# Side-chain changes in a minibinder against a Verrucomicrobiota nucleoside phosphorylase domain-containing protein

The starting design was a 63-residue minibinder that laid its first and third helices against a helical surface of the target, a nucleoside phosphorylase domain-containing protein from Verrucomicrobiota. All structures, and all gains, losses and ties in binding, were computed rather than measured.

Target sequence: MKPNPTTSRLILVCFAVPEEAAPLAKAPLAPDIECLVTGIGKINAGRRVRAAIAARTPALVLTCGFAGALDPELRIGDVLFDEDPECDLAPVLRRLGAIPGTFHSADRVAVSANDKARLRQLTGAHAVEMESGAIRRICREHGVPSATVRAISDVTGEDLPLDFNRLVTPDGKIPTGAVIAAVLRSPGSIPGLLRLRRNTLTAGRRLAEILRGLLESVRTSGA

Starting binder sequence: MSHILKALKKLADEFEEEGNDDGAKKARSLYRKAKKLKENGPSPEEEESVVARLIYLIFYNSN

Predicted complex (target, then binder):
Amino acid sequence: MKPNPTTSRLILVCFAVPEEAAPLAKAPLAPDIECLVTGIGKINAGRRVRAAIAARTPALVLTCGFAGALDPELRIGDVLFDEDPECDLAPVLRRLGAIPGTFHSADRVAVSANDKARLRQLTGAHAVEMESGAIRRICREHGVPSATVRAISDVTGEDLPLDFNRLVTPDGKIPTGAVIAAVLRSPGSIPGLLRLRRNTLTAGRRLAEILRGLLESVRTSGA
Amino acid sequence: MSHILKALKKLADEFEEEGNDDGAKKARSLYRKAKKLKENGPSPEEEESVVARLIYLIFYNSN
């Protein structure tokens, strides 16, 4: 099924940080697929997505990246999705191994297991991240279909190795120098950073596998 | 320094499991340098340099 000649075929794939995008971006993407790195958080994500939509209205927006599990049954590398009804991506996503679920977009990084337990009690969501709510809302305001597809990079019982809320900049980046300084103050954080590396590598590979399959299916259907 | 040395051994092993030979070489090279510095009593600047390189390796991707 092909879009009509007056509509955009652009699929915009949003990530907060380059590390989330890197596994997908390793191979060249088709010309009508663009990755956008927004920066961490609602304000940065909102600003960048509004600008991208104004420049060229996408036919579909995917808000992607990592997420922390709030549901204790979720494991590292599980890929969850939530979609607008008009997207009709669920059959393909389930076939690729993704799990339907709900996301809470928090204002802060959920650093501790206690933070995640509290968010689960308050929201009932399966996973937590910081961008999808804003991106999905902006897309709805512009009549653009959107979906969230995110991989679990930390489980419910896991504390993150550093308080990343203290390290993130206003433009939504985590400077390497800030991480180095934090580790120098607390070398005991190093084992947790290795676990985070391994977990985000697993999550990133799984996410990229599912996103490649999804993007290929959507392009083939629209071709 | 002990956390750093243990981390570098684990990281080298993880790079090998991932098929990232370049990362494994870099981790082993830094391990040898860090071990020698520990034996000789590293300056604050030397320790900071090892931590910086460790952090860059933790986020290193070969492709």

Binder helix 3 covered a hydrophobic patch formed by target V179, I180, V183, L184 and I190. Helix 1 crossed target L194 and presented acidic side chains to target R197 and R198. Below, three-digit positions belong to the target, and all others to the binder unless stated. Each design was compared with the baseline, the best design up to that point.

## Design 1

E18G removed a salt bridge to R197, while V51A and A52M altered helix 3, where V51 met V183 and L184 and A52 met I180. This binder was predicted to underperform the baseline by a wide margin.

The binder shifted, with M52 against T176 and I180, A51 only grazing I180, and G18 making no lasting contact. Losing both a charge pair and hydrophobic packing probably contributed.

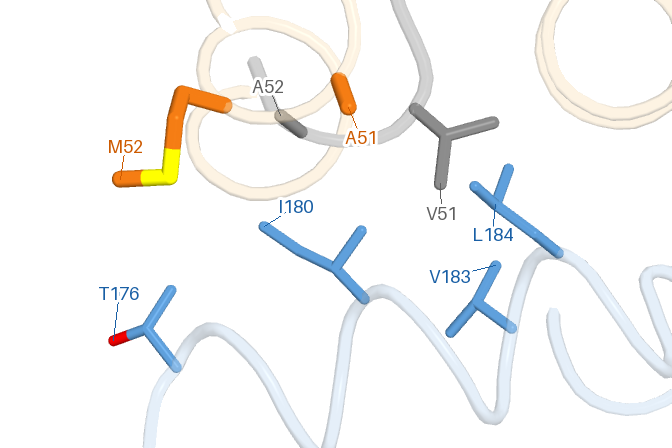
V51A and A52M near target T176, I180, V183 and L184, with old side chains gray, new ones orange and target residues blue. Dashes in these pictures mark polar contacts in a single prediction; the text counts only contacts that most of the models share.

## Design 2

K10E and L11I changed two helix 1 residues resting on L194, with L11 also reaching R197, and L57R replaced a helix 3 leucine that brushed R197. The modelled complex bound far less tightly than the baseline.

No reliable placement emerged. Arginine at 57 may have repelled R197, and β-branched isoleucine may have fitted poorly at 11, but there were no dependable contacts to check either idea.

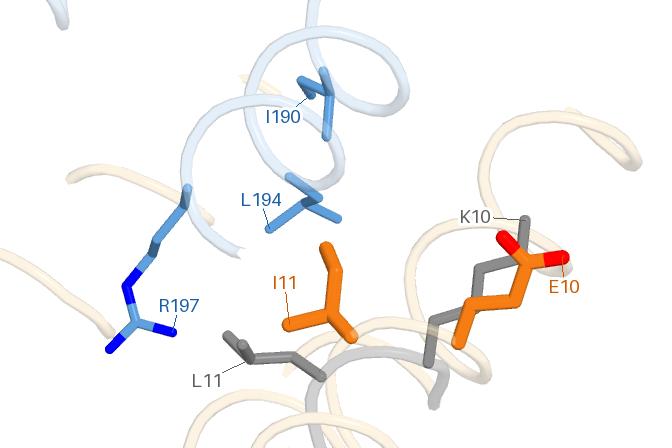
L11I and K10E with target I190, L194 and R197.

## Design 3

F15D, L57D and I58Y replaced three hydrophobic residues around R197. F15 lay against it, L57 skimmed it, and I58 made a backbone hydrogen bond to it while also contacting L194. This form was predicted to grip the target much less tightly.

Its position on the target was uncertain. The aspartates, although opposite in charge to R197, may have stripped away nonpolar surface needed for packing or folding.

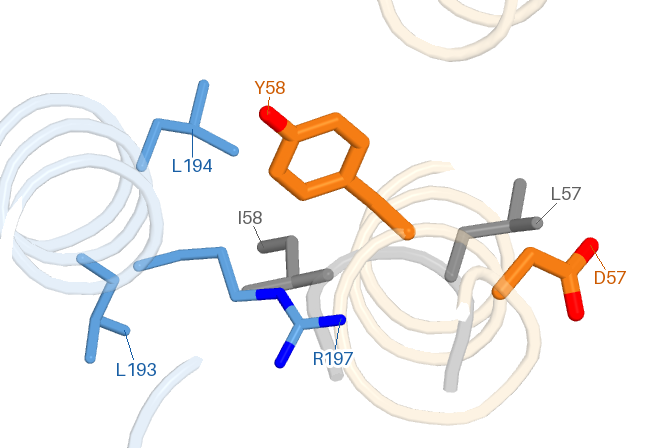
I58Y and L57D beside target L193, L194 and R197.

## Design 4

H3Q, E14G and F15K fell along helix 1, where H3 touched P187 and G188, E14 paired with R197 and R198, and F15 leaned on R197. Together they sharply reduced predicted affinity.

Q3 hydrogen-bonded to the G188 backbone, but G14 held neither arginine and K15 placed a positive charge near R197. Exchanging attraction for repulsion was the likely cost, and glycine may also have loosened the helix.

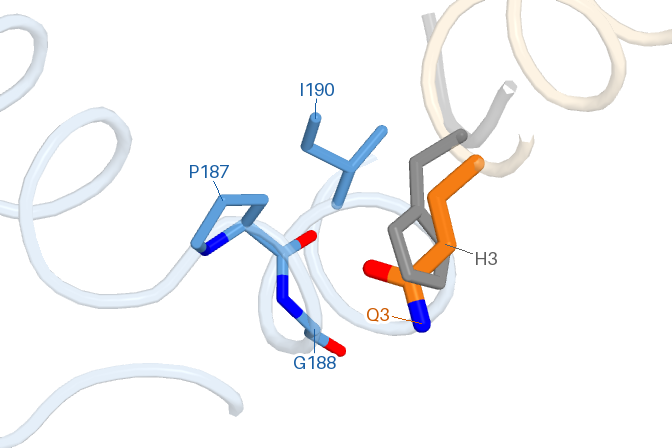
H3Q near target P187, G188 and I190.

## Design 5

H3K replaced the histidine against P187 and G188, and K9E and E16A changed helix 1 residues with no persistent target contact. The binder's computed hold was essentially unchanged, and the baseline was retained.

K3 kept both contacts, suggesting that they did not require a ring. A backbone hydrogen bond between binder N63 and target K26 disappeared without evident cost.

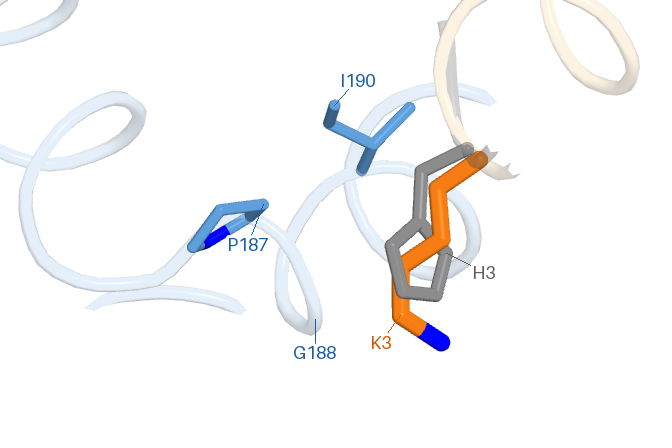
H3K with target P187, G188 and I190.

## Design 6

E18Q neutralized a salt-bridge partner of R197, while A52V and L54I altered the helix 3 contacts with I180 and I190, respectively. The binder carrying them fell far below the baseline in predicted binding.

Q18 only skimmed R197 and L201, I54 nearly lost I190, and V52 stayed on I180. Glutamine preserves glutamate's size and isoleucine preserves leucine's, so charge at 18 and shape at 54 may both have mattered.

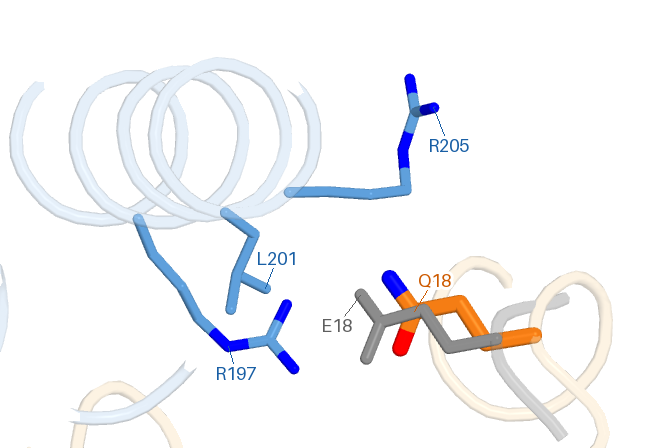
E18Q beside target R197, L201 and R205.

## Design 7

K10E reversed the charge of a residue lying on L194, E14D shortened the acid bridging R197 and R198, and E47R changed a helix 3 residue without a regular target partner. The complex was predicted to bind more tightly, and this design became the baseline.

E10 kept L194 and gained a salt bridge to R198, D14 also paired with R198, and R47 reached L184. An acid in place of lysine plausibly suited this basic patch, although no change was tested alone. K10E had also appeared in design 2, so that loss probably depended on its companions.

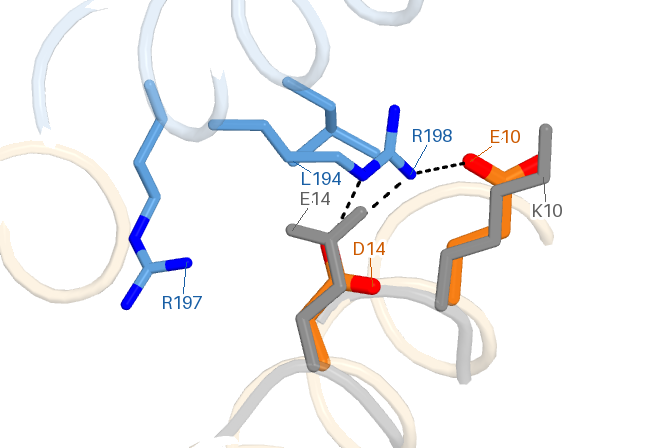
E14D and K10E with target L194, R197 and R198.

## Design 8

H3K again altered the contact with P187 and G188, now with two loop changes: S43T, off the interface, and N61Y, where asparagine had grazed R197. This form was computed to grip about as tightly as the baseline and was not adopted.

K3 rested on P187, while T43 and Y61 found no stable partner. These positions appeared peripheral.

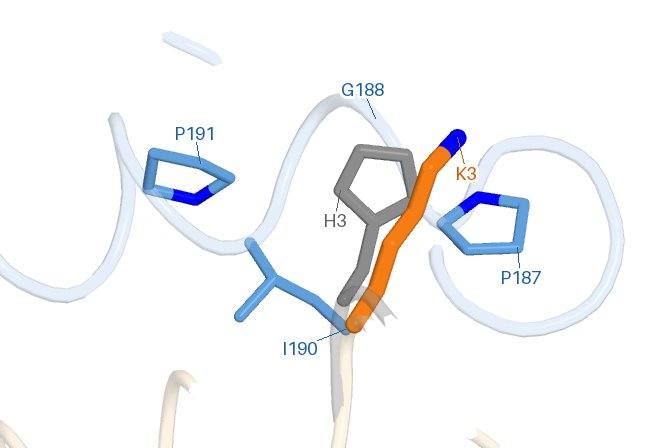
H3K near target P187, G188, I190 and P191.

## Design 9

A7V and L11Y enlarged two residues facing L194, the latter also touching R197, and R47K replaced the arginine on L184. The substitutions greatly reduced modelled affinity.

The binder could not be placed with confidence. Added bulk on successive turns of helix 1 may have crowded L194, though this remained conjecture.

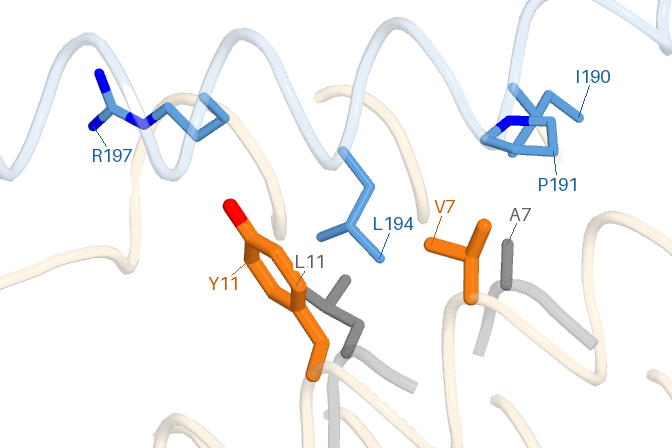
L11Y and A7V with target I190, P191, L194 and R197.

## Design 10

A7G removed a methyl group from against L194, F15Y added a hydroxyl to the ring on R197, and I58L reshaped a residue touching both. The predicted hold on the target was about the same, so the baseline stood.

Y15 and L58 preserved their predecessors' contacts, including the backbone hydrogen bond to R197, while G7 lightly touched I190 and L194. Keeping aromatic character at 15 and aliphatic character at 58 apparently sufficed.

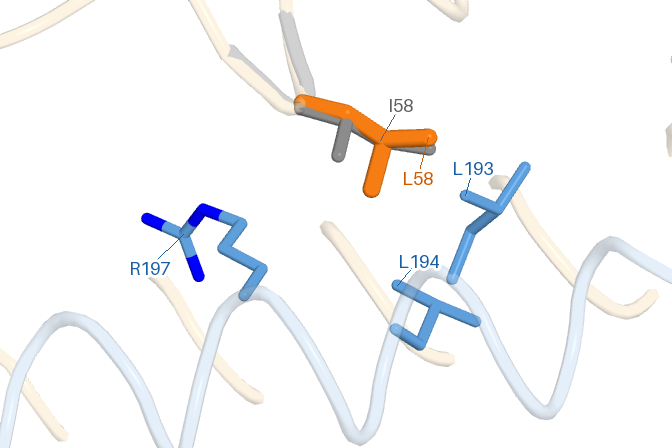
I58L beside target L193, L194 and R197.

## Design 11

A7G, at the L194 contact, was combined with E48K and F59L in helix 3, where E48 lay on L184 and F59 on L193. This binder outperformed the baseline in predicted binding, and all three changes were carried forward.

K48 stayed on L184, L59 met T176, and G7 just brushed I190 and L194. I58 lost its backbone hydrogen bond to R197. These contacts did not readily explain the gain, though the tie in design 10, which also contained A7G, pointed tentatively to the helix 3 changes.

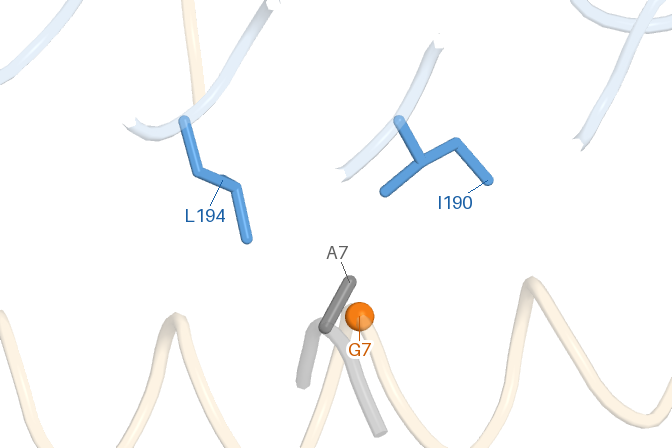
A7G near target I190 and L194.

## Design 12

D14R and E18V replaced the acids paired with R198 and R197, respectively, and A52V enlarged the residue on I180. The resulting complex was expected to bind far less tightly than the baseline.

The binder moved and E10 left L194. V52 remained on I180, R14 touched R198 without a salt bridge, and V18 had no lasting partner. Lost charge complementarity was the most plausible cause.

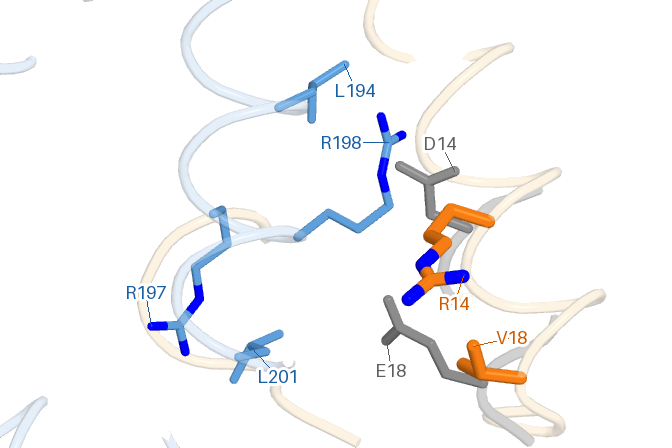
D14R and E18V with target L194, R197, R198 and L201.

## Design 13

S2K and E16A changed helix 1 positions outside the interface, and A52S added a hydroxyl at the I180 contact. This form gripped about as tightly in the prediction and was set aside.

K2 and A16 remained uninvolved. S52 made only marginal contact with I180, which Y56 now also touched. Serine's small size probably made it tolerable.

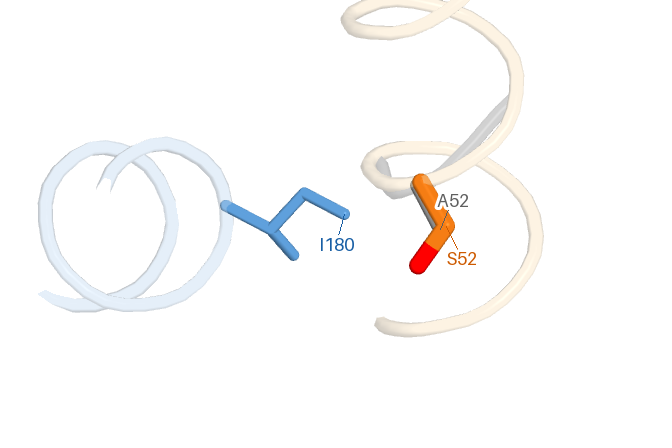
A52S beside target I180.

## Design 14

L11A truncated the leucine on L194 and R197, A52L enlarged the alanine on I180, and Y60Q replaced a loop tyrosine hydrogen-bonded to T176. These substitutions reduced computed affinity.

A11 reached only L194, L52 stayed on I180, and neither Q60 nor Y56 held T176. A new backbone hydrogen bond from N61 to R197 apparently did not compensate for the lost contacts.

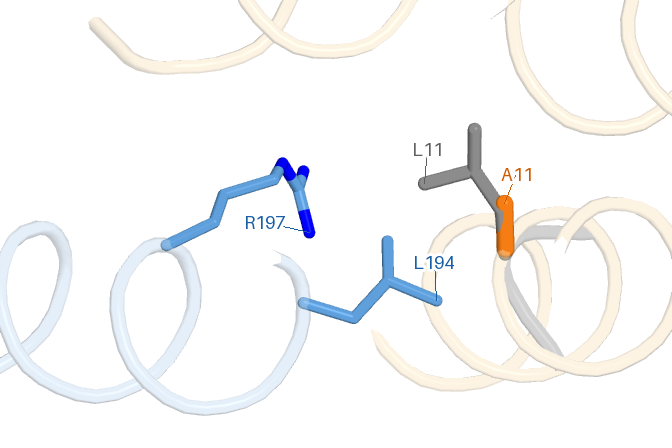
L11A with target L194 and R197.

## Design 15

A52V, I55M and Y56I altered helix 3, where A52 met I180, I55 nestled among V179, I180 and V183, and Y56 covered T176. In this variant, the modelled hold was weaker.

V52 kept I180, M55 exchanged V179 for L193, and I56 lost touch with the target. Flexible methionine may have filled the patch less well than isoleucine, although the other changes could have contributed.

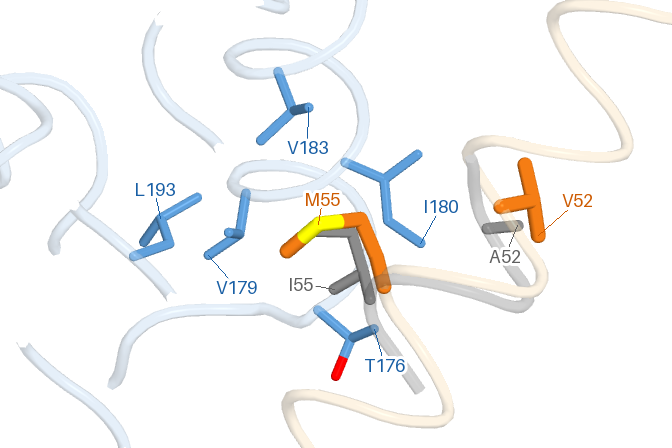
I55M and A52V near target T176, V179, I180, V183 and L193.

## Design 16

E10Q, D14M and E18R removed three helix 1 acids, the first two paired with R198 and the third with R197. The binder carrying them was predicted to underperform the baseline.

Q10 grazed P191 and L194, M14 lay on R198, and R18 on L201. R197 lost contact with L11 and F15 but gained backbone hydrogen bonds with I58, L59 and N61. These seemed insufficient to replace the salt bridges.

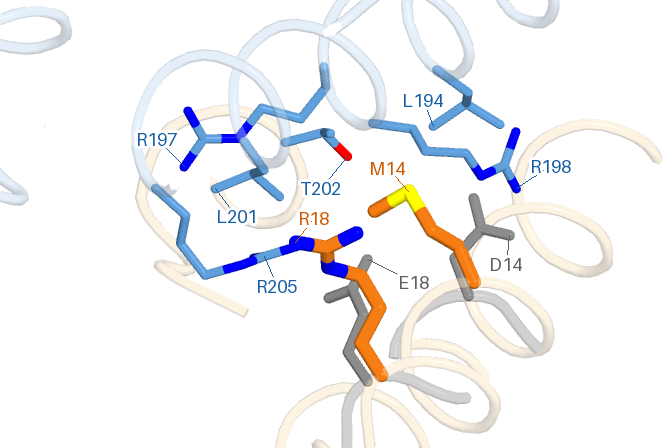
D14M and E18R with target L194, R197, R198, L201, T202 and R205.

## Design 17

H3K, F15Y and Y56K changed the histidine on P187 and G188, the phenylalanine on R197 and the tyrosine on T176. The computed complex bound about as tightly as the baseline, which was kept.

K3 retained P187, Y15 retained R197, and E18 additionally reached L201. K56 scarcely met T176, suggesting that a ring at 56 was dispensable.

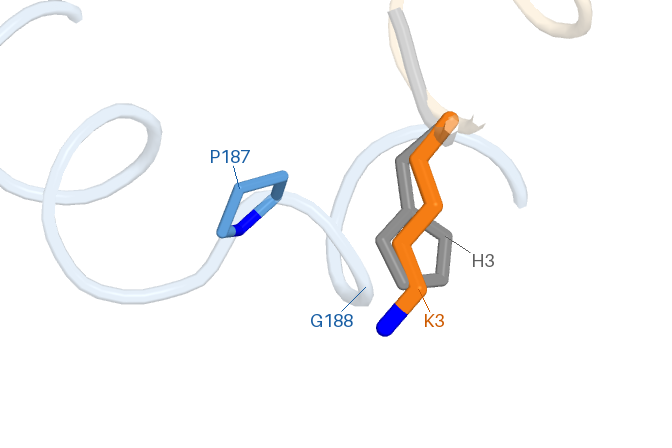
H3K beside target P187 and G188.

## Design 18

L11F enlarged the leucine on L194 and R197, R47W replaced an arginine that by now only skimmed L184 and P187, and Y56K altered the T176 contact. This form was predicted to grip far less tightly.

F11 kept both partners, W47 had none, and K56 grazed T176. E10 lost L194, and Y60 lost its hydrogen bond to T176. Since Y56K was tolerated in design 17, crowding by F11 was a plausible cause, though W47 could not be excluded.

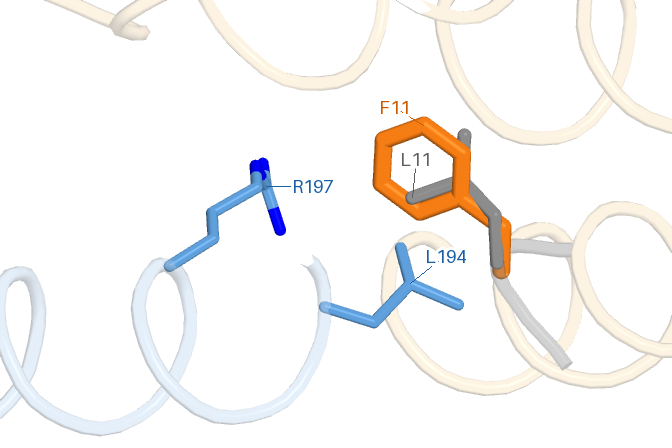
L11F with target L194 and R197.

## The final design and what the target favors

Design 11 was the best overall, with far better predicted binding than the start. It combined K10E, E14D and E47R with A7G, E48K and F59L.

Final binder sequence: MSHILKGLKELADDFEEEGNDDGAKKARSLYRKAKKLKENGPSPEERKSVVARLIYLILYNSN

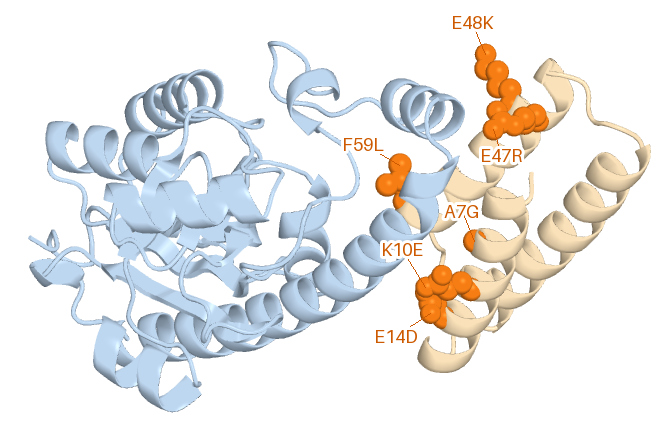
The whole final complex, with the target pale blue, the binder pale orange and side chains that differ from the start as orange spheres.

Because changes came in groups, preferences at single positions remained inferences. The predictions favored acids at binder positions 10, 14 and 18, facing target R197 and R198. Around target L194 and R197, they favored glycine or alanine at 7, leucine at 11, an aromatic ring at 15, and isoleucine or leucine at 58. Aliphatic V51, L54 and I55, with a small residue at 52, suited the hydrophobic patch from target V179 to I190. R47 and K48 bordered it near target L184, and L59 and Y60 near target T176, while positions 3 and 56 tolerated lysine.

The predictions disfavored every design that removed the acid at 14 or 18, replaced L11, put a charge at 15 or 57, or placed anything larger than serine at 52.